Q: What surface of the target does the binder cover?

A: The target is an H-type lectin domain protein from the pseudomallei group. The site is mostly a face of strands, with adjoining loops and a little helix. All the structures and binding effects discussed here are computed, not measured.

Q: The target sequence is MTQKFVGTHVVGPREKLPSGKPWINAPLTVKVPFPAAFNAIPIVVASALQDPKHTSTYPDTFAVTVISVTKTDFTVNICRADYVRDNYTTSGWGQNLHLSYIAETPA

The starting minibinder, with two helices joined by a loop, is NELELSIDTLRYILRNIKRQMRLAKKRGMKELYKALSQEYRTGLNLYRRYKREAREEEEEALS

Structure prediction before any mutation:
């Protein structure tokens, strides 16, 4: 039997990390629990949106990649995609991000 | 109804991923582009399956 969940998760603001150790400042890793356990490891697809109430003169763009999935949760990396400096992964953000996702067990 | 919500949500997600891929490619972020491309392919396969299911439900409702 296939199980499916369509959901959202709020990822709060991230302060800008100190420079000097880029791999320490790698993309923010966020673990998102499912509301209930799946009976098999689901396929997960996700994206992030700025908080609809957030106003900015700079168009913030975020990249979300799914890096692991279990029956009870999934994990994503979140980083800014709108910043071109060498240390773009250390740049924080001052708004809540709304992570939208679909999780479904394979057929 | 629930299938329609899933299709709409997935279309939105895929559109966002594609935009992020274009930006990553333009800026030479090779590892990020690769990761985004994999997620896009996964989501597209799921989207195509949902669209097939929606069509099959329509055909069954007409029979």
């Amino acid at each position: 039997m296939t199980q499916k969940f369509v959901g959202t998760h709020v990822v709060g603001p991230r302060e800008k990390l100190p420079s000097g150790k880029p791999w320490i400042n790698a993309p923010l890793t966020v673990k998102v629990p499912f509301p209930a356990a799946f009976n098999a490891i689901p396929i997960v697809v996700a994206s992030a949106l700025q908080d609809p109430k957030h106003t900015s003169t700079y168009p913030d763009t975020f990249a979300v990649t799914v890096i692991s999935v279990t029956k009870t949760d999934f994990t994503v990396n979140i980083c800014r995609a709108d910043y071109v400096r060498d240390n773009y992964t250390t740049s924080g953000w001052g708004q809540n991000l709304h992570l939208s996702y679909i999780a479904e067990t394979p057929a | 109804n629930e299938l329609e919500l899933s299709i709409d949500t997935l279309r939105y997600i895929l559109r966002n991923i594609k935009r992020q891929m274009r930006l990553a490619k333009k800026r030479g972020m090779k590892e990020l582009y690769k990761a985004l491309s994999q997620e896009y392919r996964t989501g597209l396969n799921l989207y195509r399956r949902y669209k097939r299911e929606a069509r099959e439900e329509e055909e069954e409702a007409l029979s």

What happens with I17V in the first helix, R27K at its end, and L32I and L36F in the second?

A: This mutant is predicted to bind worse. Neither it nor the start can be placed reliably on the target, so contacts offer no explanation. The start remains the running best.

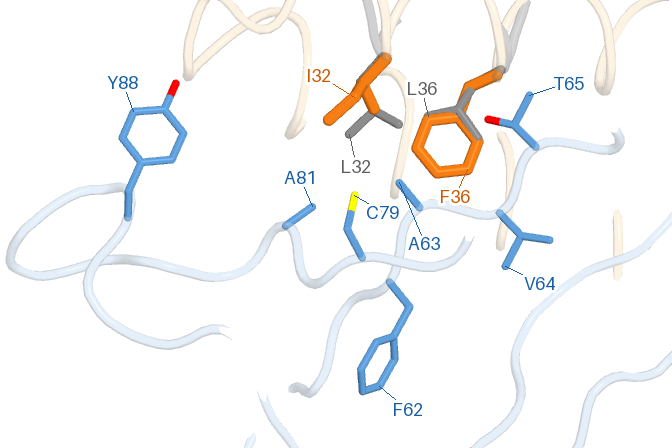
L32I and L36F near target F62, A63, V64 and T65, with old side chains gray, new ones orange and target residues blue. In every panel, a dashed line is a polar contact in that particular model; the text goes by what most predictions agree on, which may be fewer bonds.

Q: What about S6I, early in the first helix?

A: Predicted affinity increases, and S6I is carried forward. The binder now has a credible placement, with I6 against target V6 and I102. Replacing a small polar side chain with a branched hydrocarbon plausibly helps cover this greasy patch.

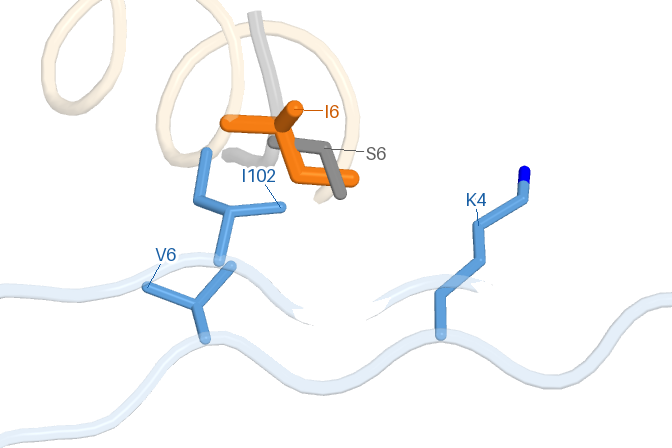
S6I with target K4, V6 and I102.

Q: And L32F, near the beginning of the second helix?

A: It is predicted to diminish binding, so leucine stays. L32 rests against target W23 and A63, whereas the mutant's placement is uncertain. A rigid ring may be too bulky there.

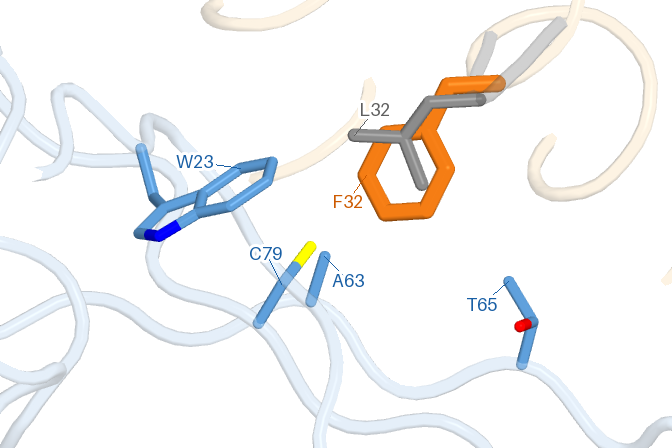
L32F with target W23, A63, T65 and C79.

Q: How does Y50W fare, farther along that helix?

A: Predicted binding is weaker, and the running best is unchanged. Y50 lies against target K4 and E104 and hydrogen-bonds to the latter. The tryptophan mutant has no dependable placement, leaving the cause unclear.

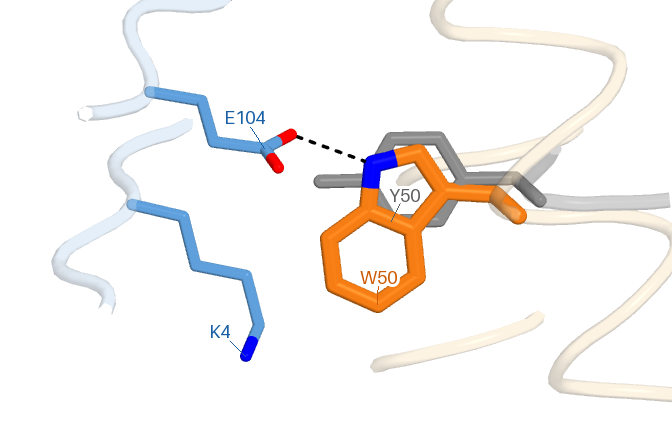
Y50W with target K4 and E104.

Q: What does E39R do in the middle of the second helix?

A: It is predicted to be strongly deleterious and is dropped. E39 touches target V45 and hydrogen-bonds to the backbone of A46; with arginine, the binder cannot be positioned with confidence. A long, positive side chain probably cannot replace a carboxylate that accepts a backbone hydrogen bond.

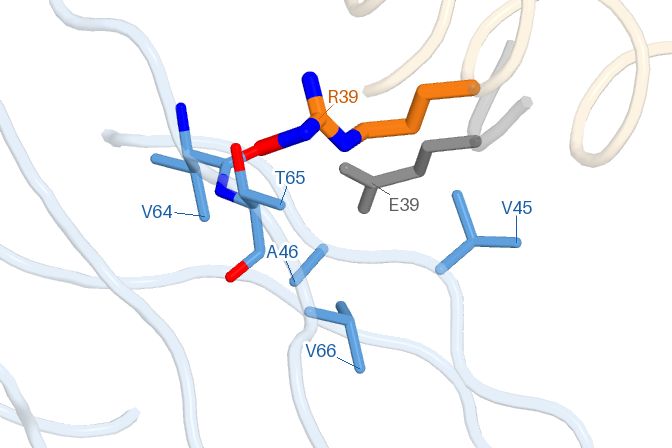
E39R with target V45, A46 and V64 to V66.

Q: And E39D?

A: This mutant is predicted to bind better and becomes the running best. D39 gives up the glutamate's contacts and hydrogen-bonds to the backbone of target V66. Elsewhere, binder L46 gains target I43, while binder L23 loses target A81. The shorter acid may let the helix sit more comfortably.

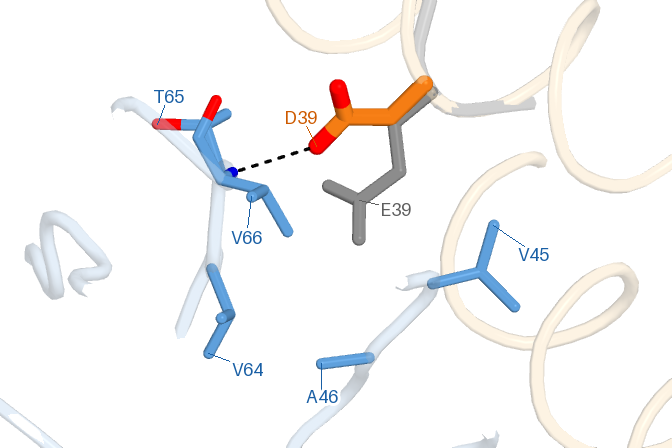
E39D with target V45, A46 and V64 to V66.

Q: What comes of R27N?

A: It is predicted to boost binding and is kept. Like arginine, asparagine hydrogen-bonds to the backbone of target A81, and it also touches V84. Binder L23 and M29 now reach target A81 and binder I13 reaches target S100, although binder L46 loses target E104. A compact hydrogen-bond donor may let this end nestle closer.

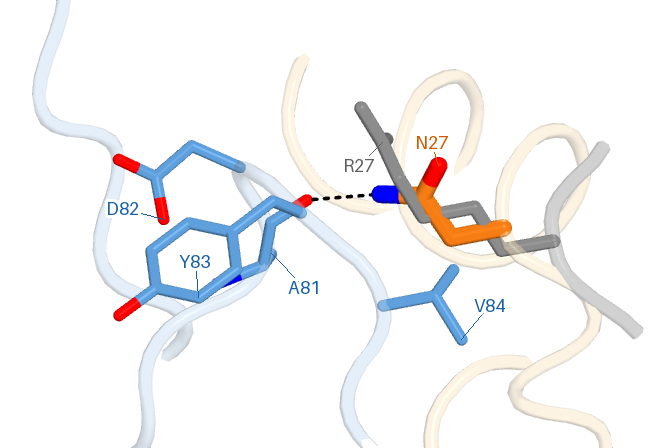
R27N with target A81, D82, Y83 and V84.

Q: What about I13M, midway along the first helix?

A: Predicted affinity decreases sharply, so isoleucine stays. I13 covers target V45, A46, S47, S100 and Y101. Methionine keeps these and adds I102, but binder T9, M29 and T42 lose their contacts with target V6, A81 and V45, respectively. The longer side chain may gain its own contact by displacing the rest of the binder.

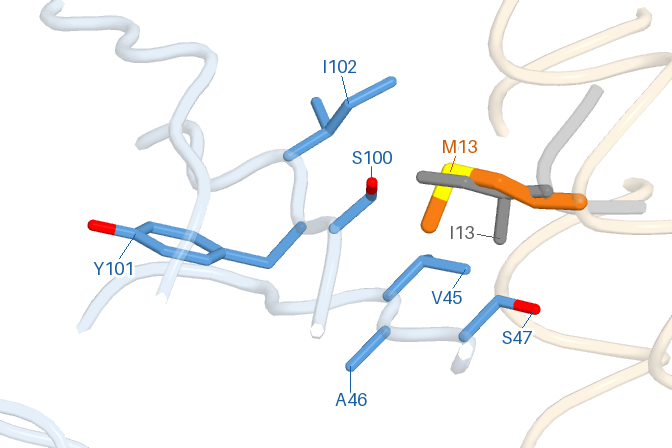
I13M with target V45 to S47 and S100 to I102.

Q: Suppose M29K in the loop is combined with L32A, D39E and Y50M?

A: The mutant is predicted to bind far worse and is set aside. In the running best, M29 touches target A81, L32 meets A63 and C79, D39 bonds to the V66 backbone, and Y50 engages K4 and E104. The mutant has no trustworthy placement, and the blame cannot be assigned to any one substitution.

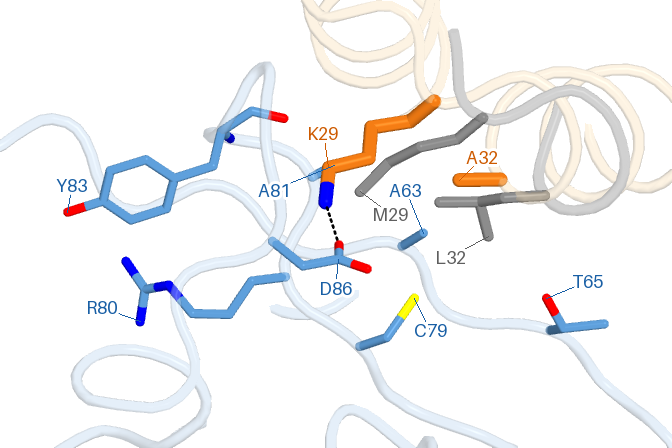
M29K and L32A with target A63, T65, C79 and A81.

Q: How about R49M, late in the second helix?

A: Predicted binding is much weaker, so arginine is retained. R49 forms a salt bridge with target E104, which the uncharged methionine only grazes. With no other contact changes, the lost charge pair is the likely cause.

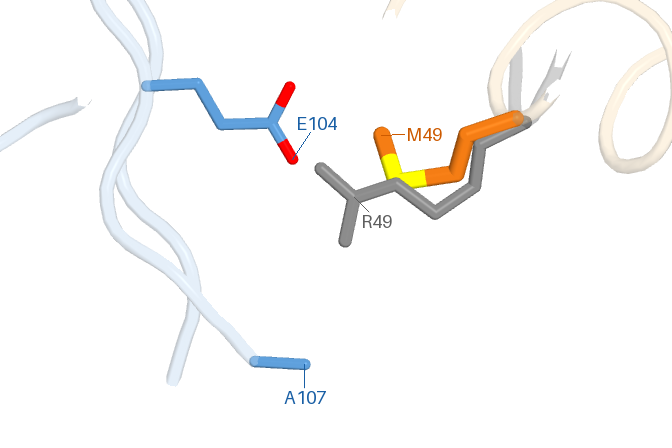
R49M with target E104 and A107.

Q: What is the effect of N27L?

A: It is predicted to be deleterious and is not kept. Leucine still touches target V84, but its side chain cannot make asparagine's hydrogen bond to the A81 backbone. Nonpolar contact alone seems a poor replacement.

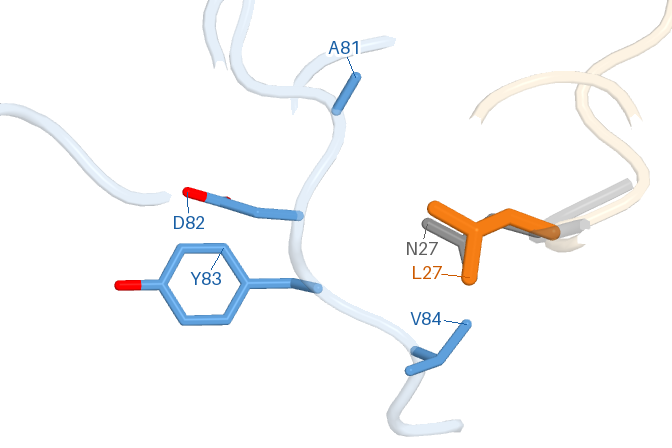
N27L with target A81, D82, Y83 and V84.

Q: And I17L, in the first helix?

A: Predicted affinity decreases, leaving the running best as it is. I17 brushes target A46 and S47, while leucine brushes V45, A46 and V64, and binder L46 regains target E104. These marginal changes do not explain the result.

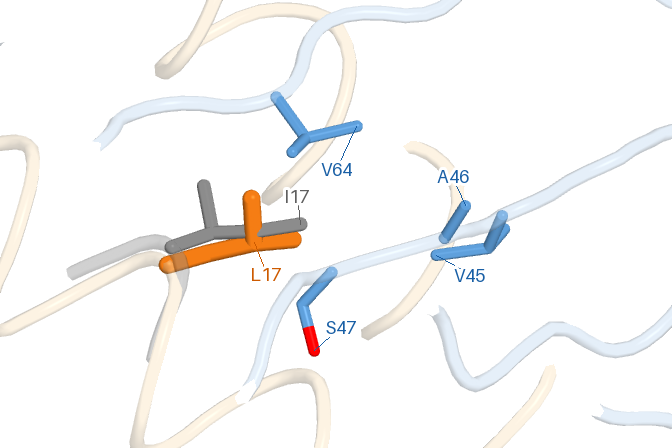
I17L with target V45, A46, S47 and V64.

Q: What happens when I6D, Q20E and L23T in the first helix accompany Y50W?

A: Together they are predicted to be beneficial, and all are carried forward. I6 touches only target K4 by this stage; D6 keeps that contact and adds a salt bridge. E20 lies against target F62 and A63 as Q20 does, but its backbone hydrogen-bond partner shifts from F62 to V64. T23 keeps leucine's contacts with target T61 and A81 and adds D82. W50 preserves tyrosine's interactions with target K4 and E104 and reaches I102.

Elsewhere, binder L10 gains target V45 as binder T42 loses it, and binder L46 gains target I102. No single substitution can take the credit. Y50W alone is predicted to diminish binding in an earlier design, so it may either depend on its surroundings or be offset by the others.

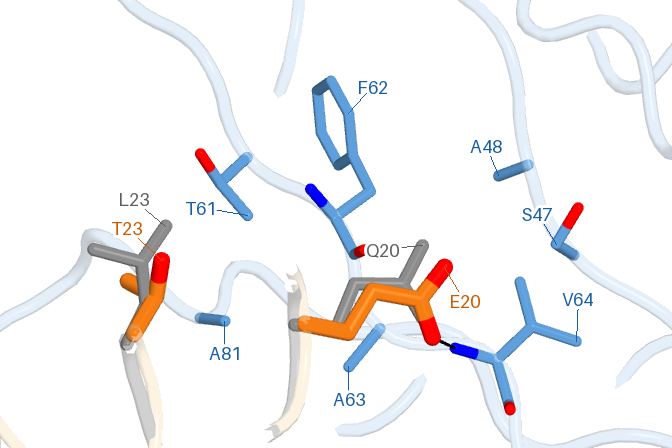
Q20E and L23T with target T61 to V64 and A81.

Q: What about L10M in the first helix, with L36R, T42Q and L46I in the second?

A: This combination is predicted to diminish binding greatly and is discarded. Position 10 moves from target V45 to I102. L36 rests on target A63 and T65, whereas arginine hydrogen-bonds to the backbone of A46 and V64. Q42 meets target I43 more fully than threonine does, while I46 only skims its neighbors, including leucine's partner I102.

Binder I13, N16 and W50 gain target I102, L49 and V6, respectively, but I13 loses target V45 and D6 loses target K4, salt bridge included. The new contacts apparently do not make up for the lost ones, though no substitution is isolated.

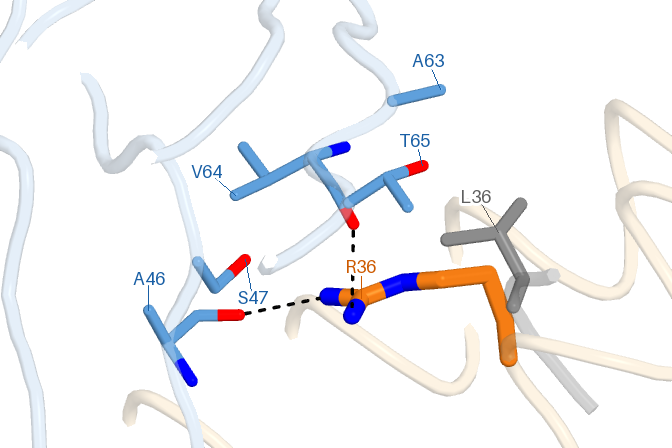
L36R with target A46, S47 and A63 to T65.

Q: How does N27D compare?

A: It is predicted to bind worse, so asparagine stays. The hydrogen bond to the target's A81 backbone disappears, aspartate merely brushes Y83, and binder M29 loses target A81. Aspartate resembles asparagine in shape but cannot donate a side-chain hydrogen bond, suggesting, as leucine does, that this position needs a donor.

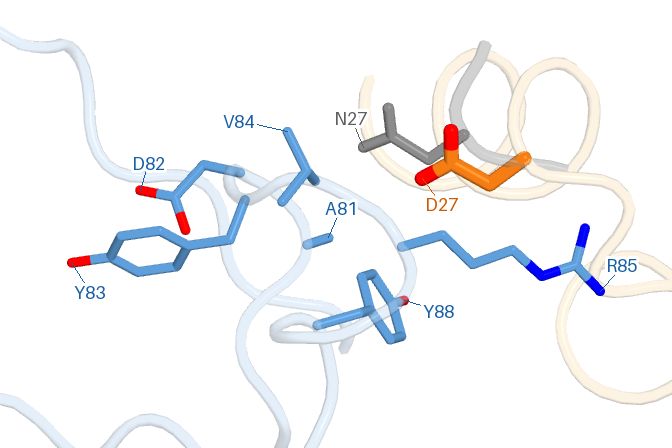
N27D with target A81 to R85.

Q: And Y12V, in the first helix?

A: The substitution is predicted to be roughly neutral, and the running best keeps tyrosine. Y12 leans on target L49, which valine hardly reaches, and binder L10 loses target V45. Those contacts appear to contribute little.

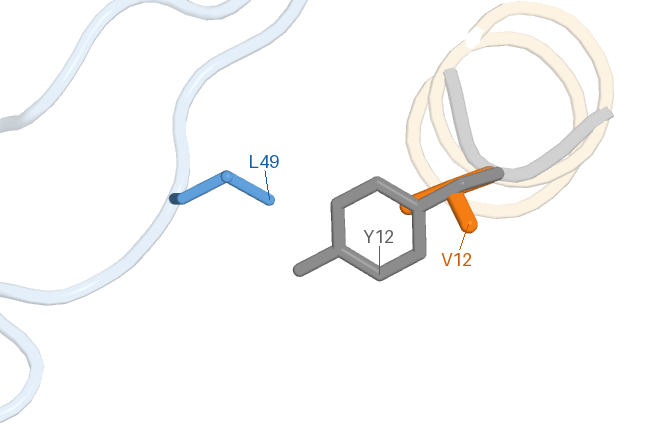
Y12V with target L49.

Q: Which design is best overall?

A: The one carrying S6D, Q20E, L23T, R27N, E39D and Y50W relative to the start. It is predicted to bind far better, with a confidently modelled interface. Its sequence is NELELDIDTLRYILRNIKREMRTAKKNGMKELYKALSQDYRTGLNLYRRWKREAREEEEEALS

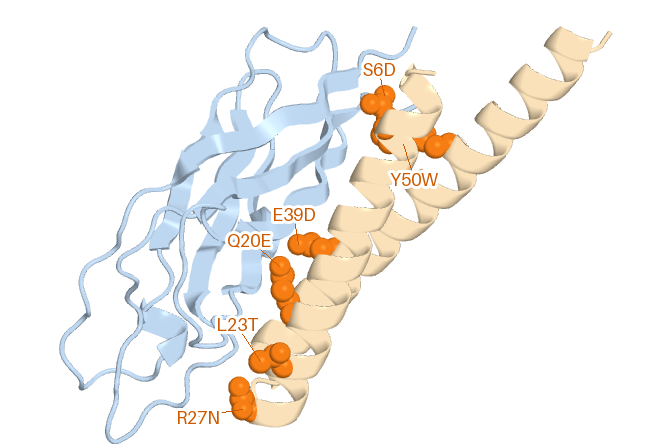
The whole final complex, with the target pale blue, the binder pale orange and side chains that differ from the start as orange spheres.

Q: What does this target want from a binder?

A: The predictions favor nonpolar side chains of the right shape, flanked by well-placed polar groups. The clearest preferences are isoleucine at binder position 13, over target V45, A46, S100 and Y101; a positive arginine at 49, paired with target E104; a short acid at 39, for the target's V66 backbone; and a compact donor, asparagine, at 27, for its A81 backbone. They also favor keeping L32, against target A63 and C79, and I17.

Binder D6, E20, T23 and W50 are supported only as a group, although isoleucine at 6 is itself predicted to bind better than serine. Binder N16, M29, L36 and L46 also line the modelled interface, but their separate contributions are unknown, while position 12 tolerates a smaller side chain.

The predictions argue against methionine at 13, a bulky ring at 32, arginine at 39, removing the charge at 49 and losing the donor at 27. An added contact is not enough if the rest of the binder loses its fit.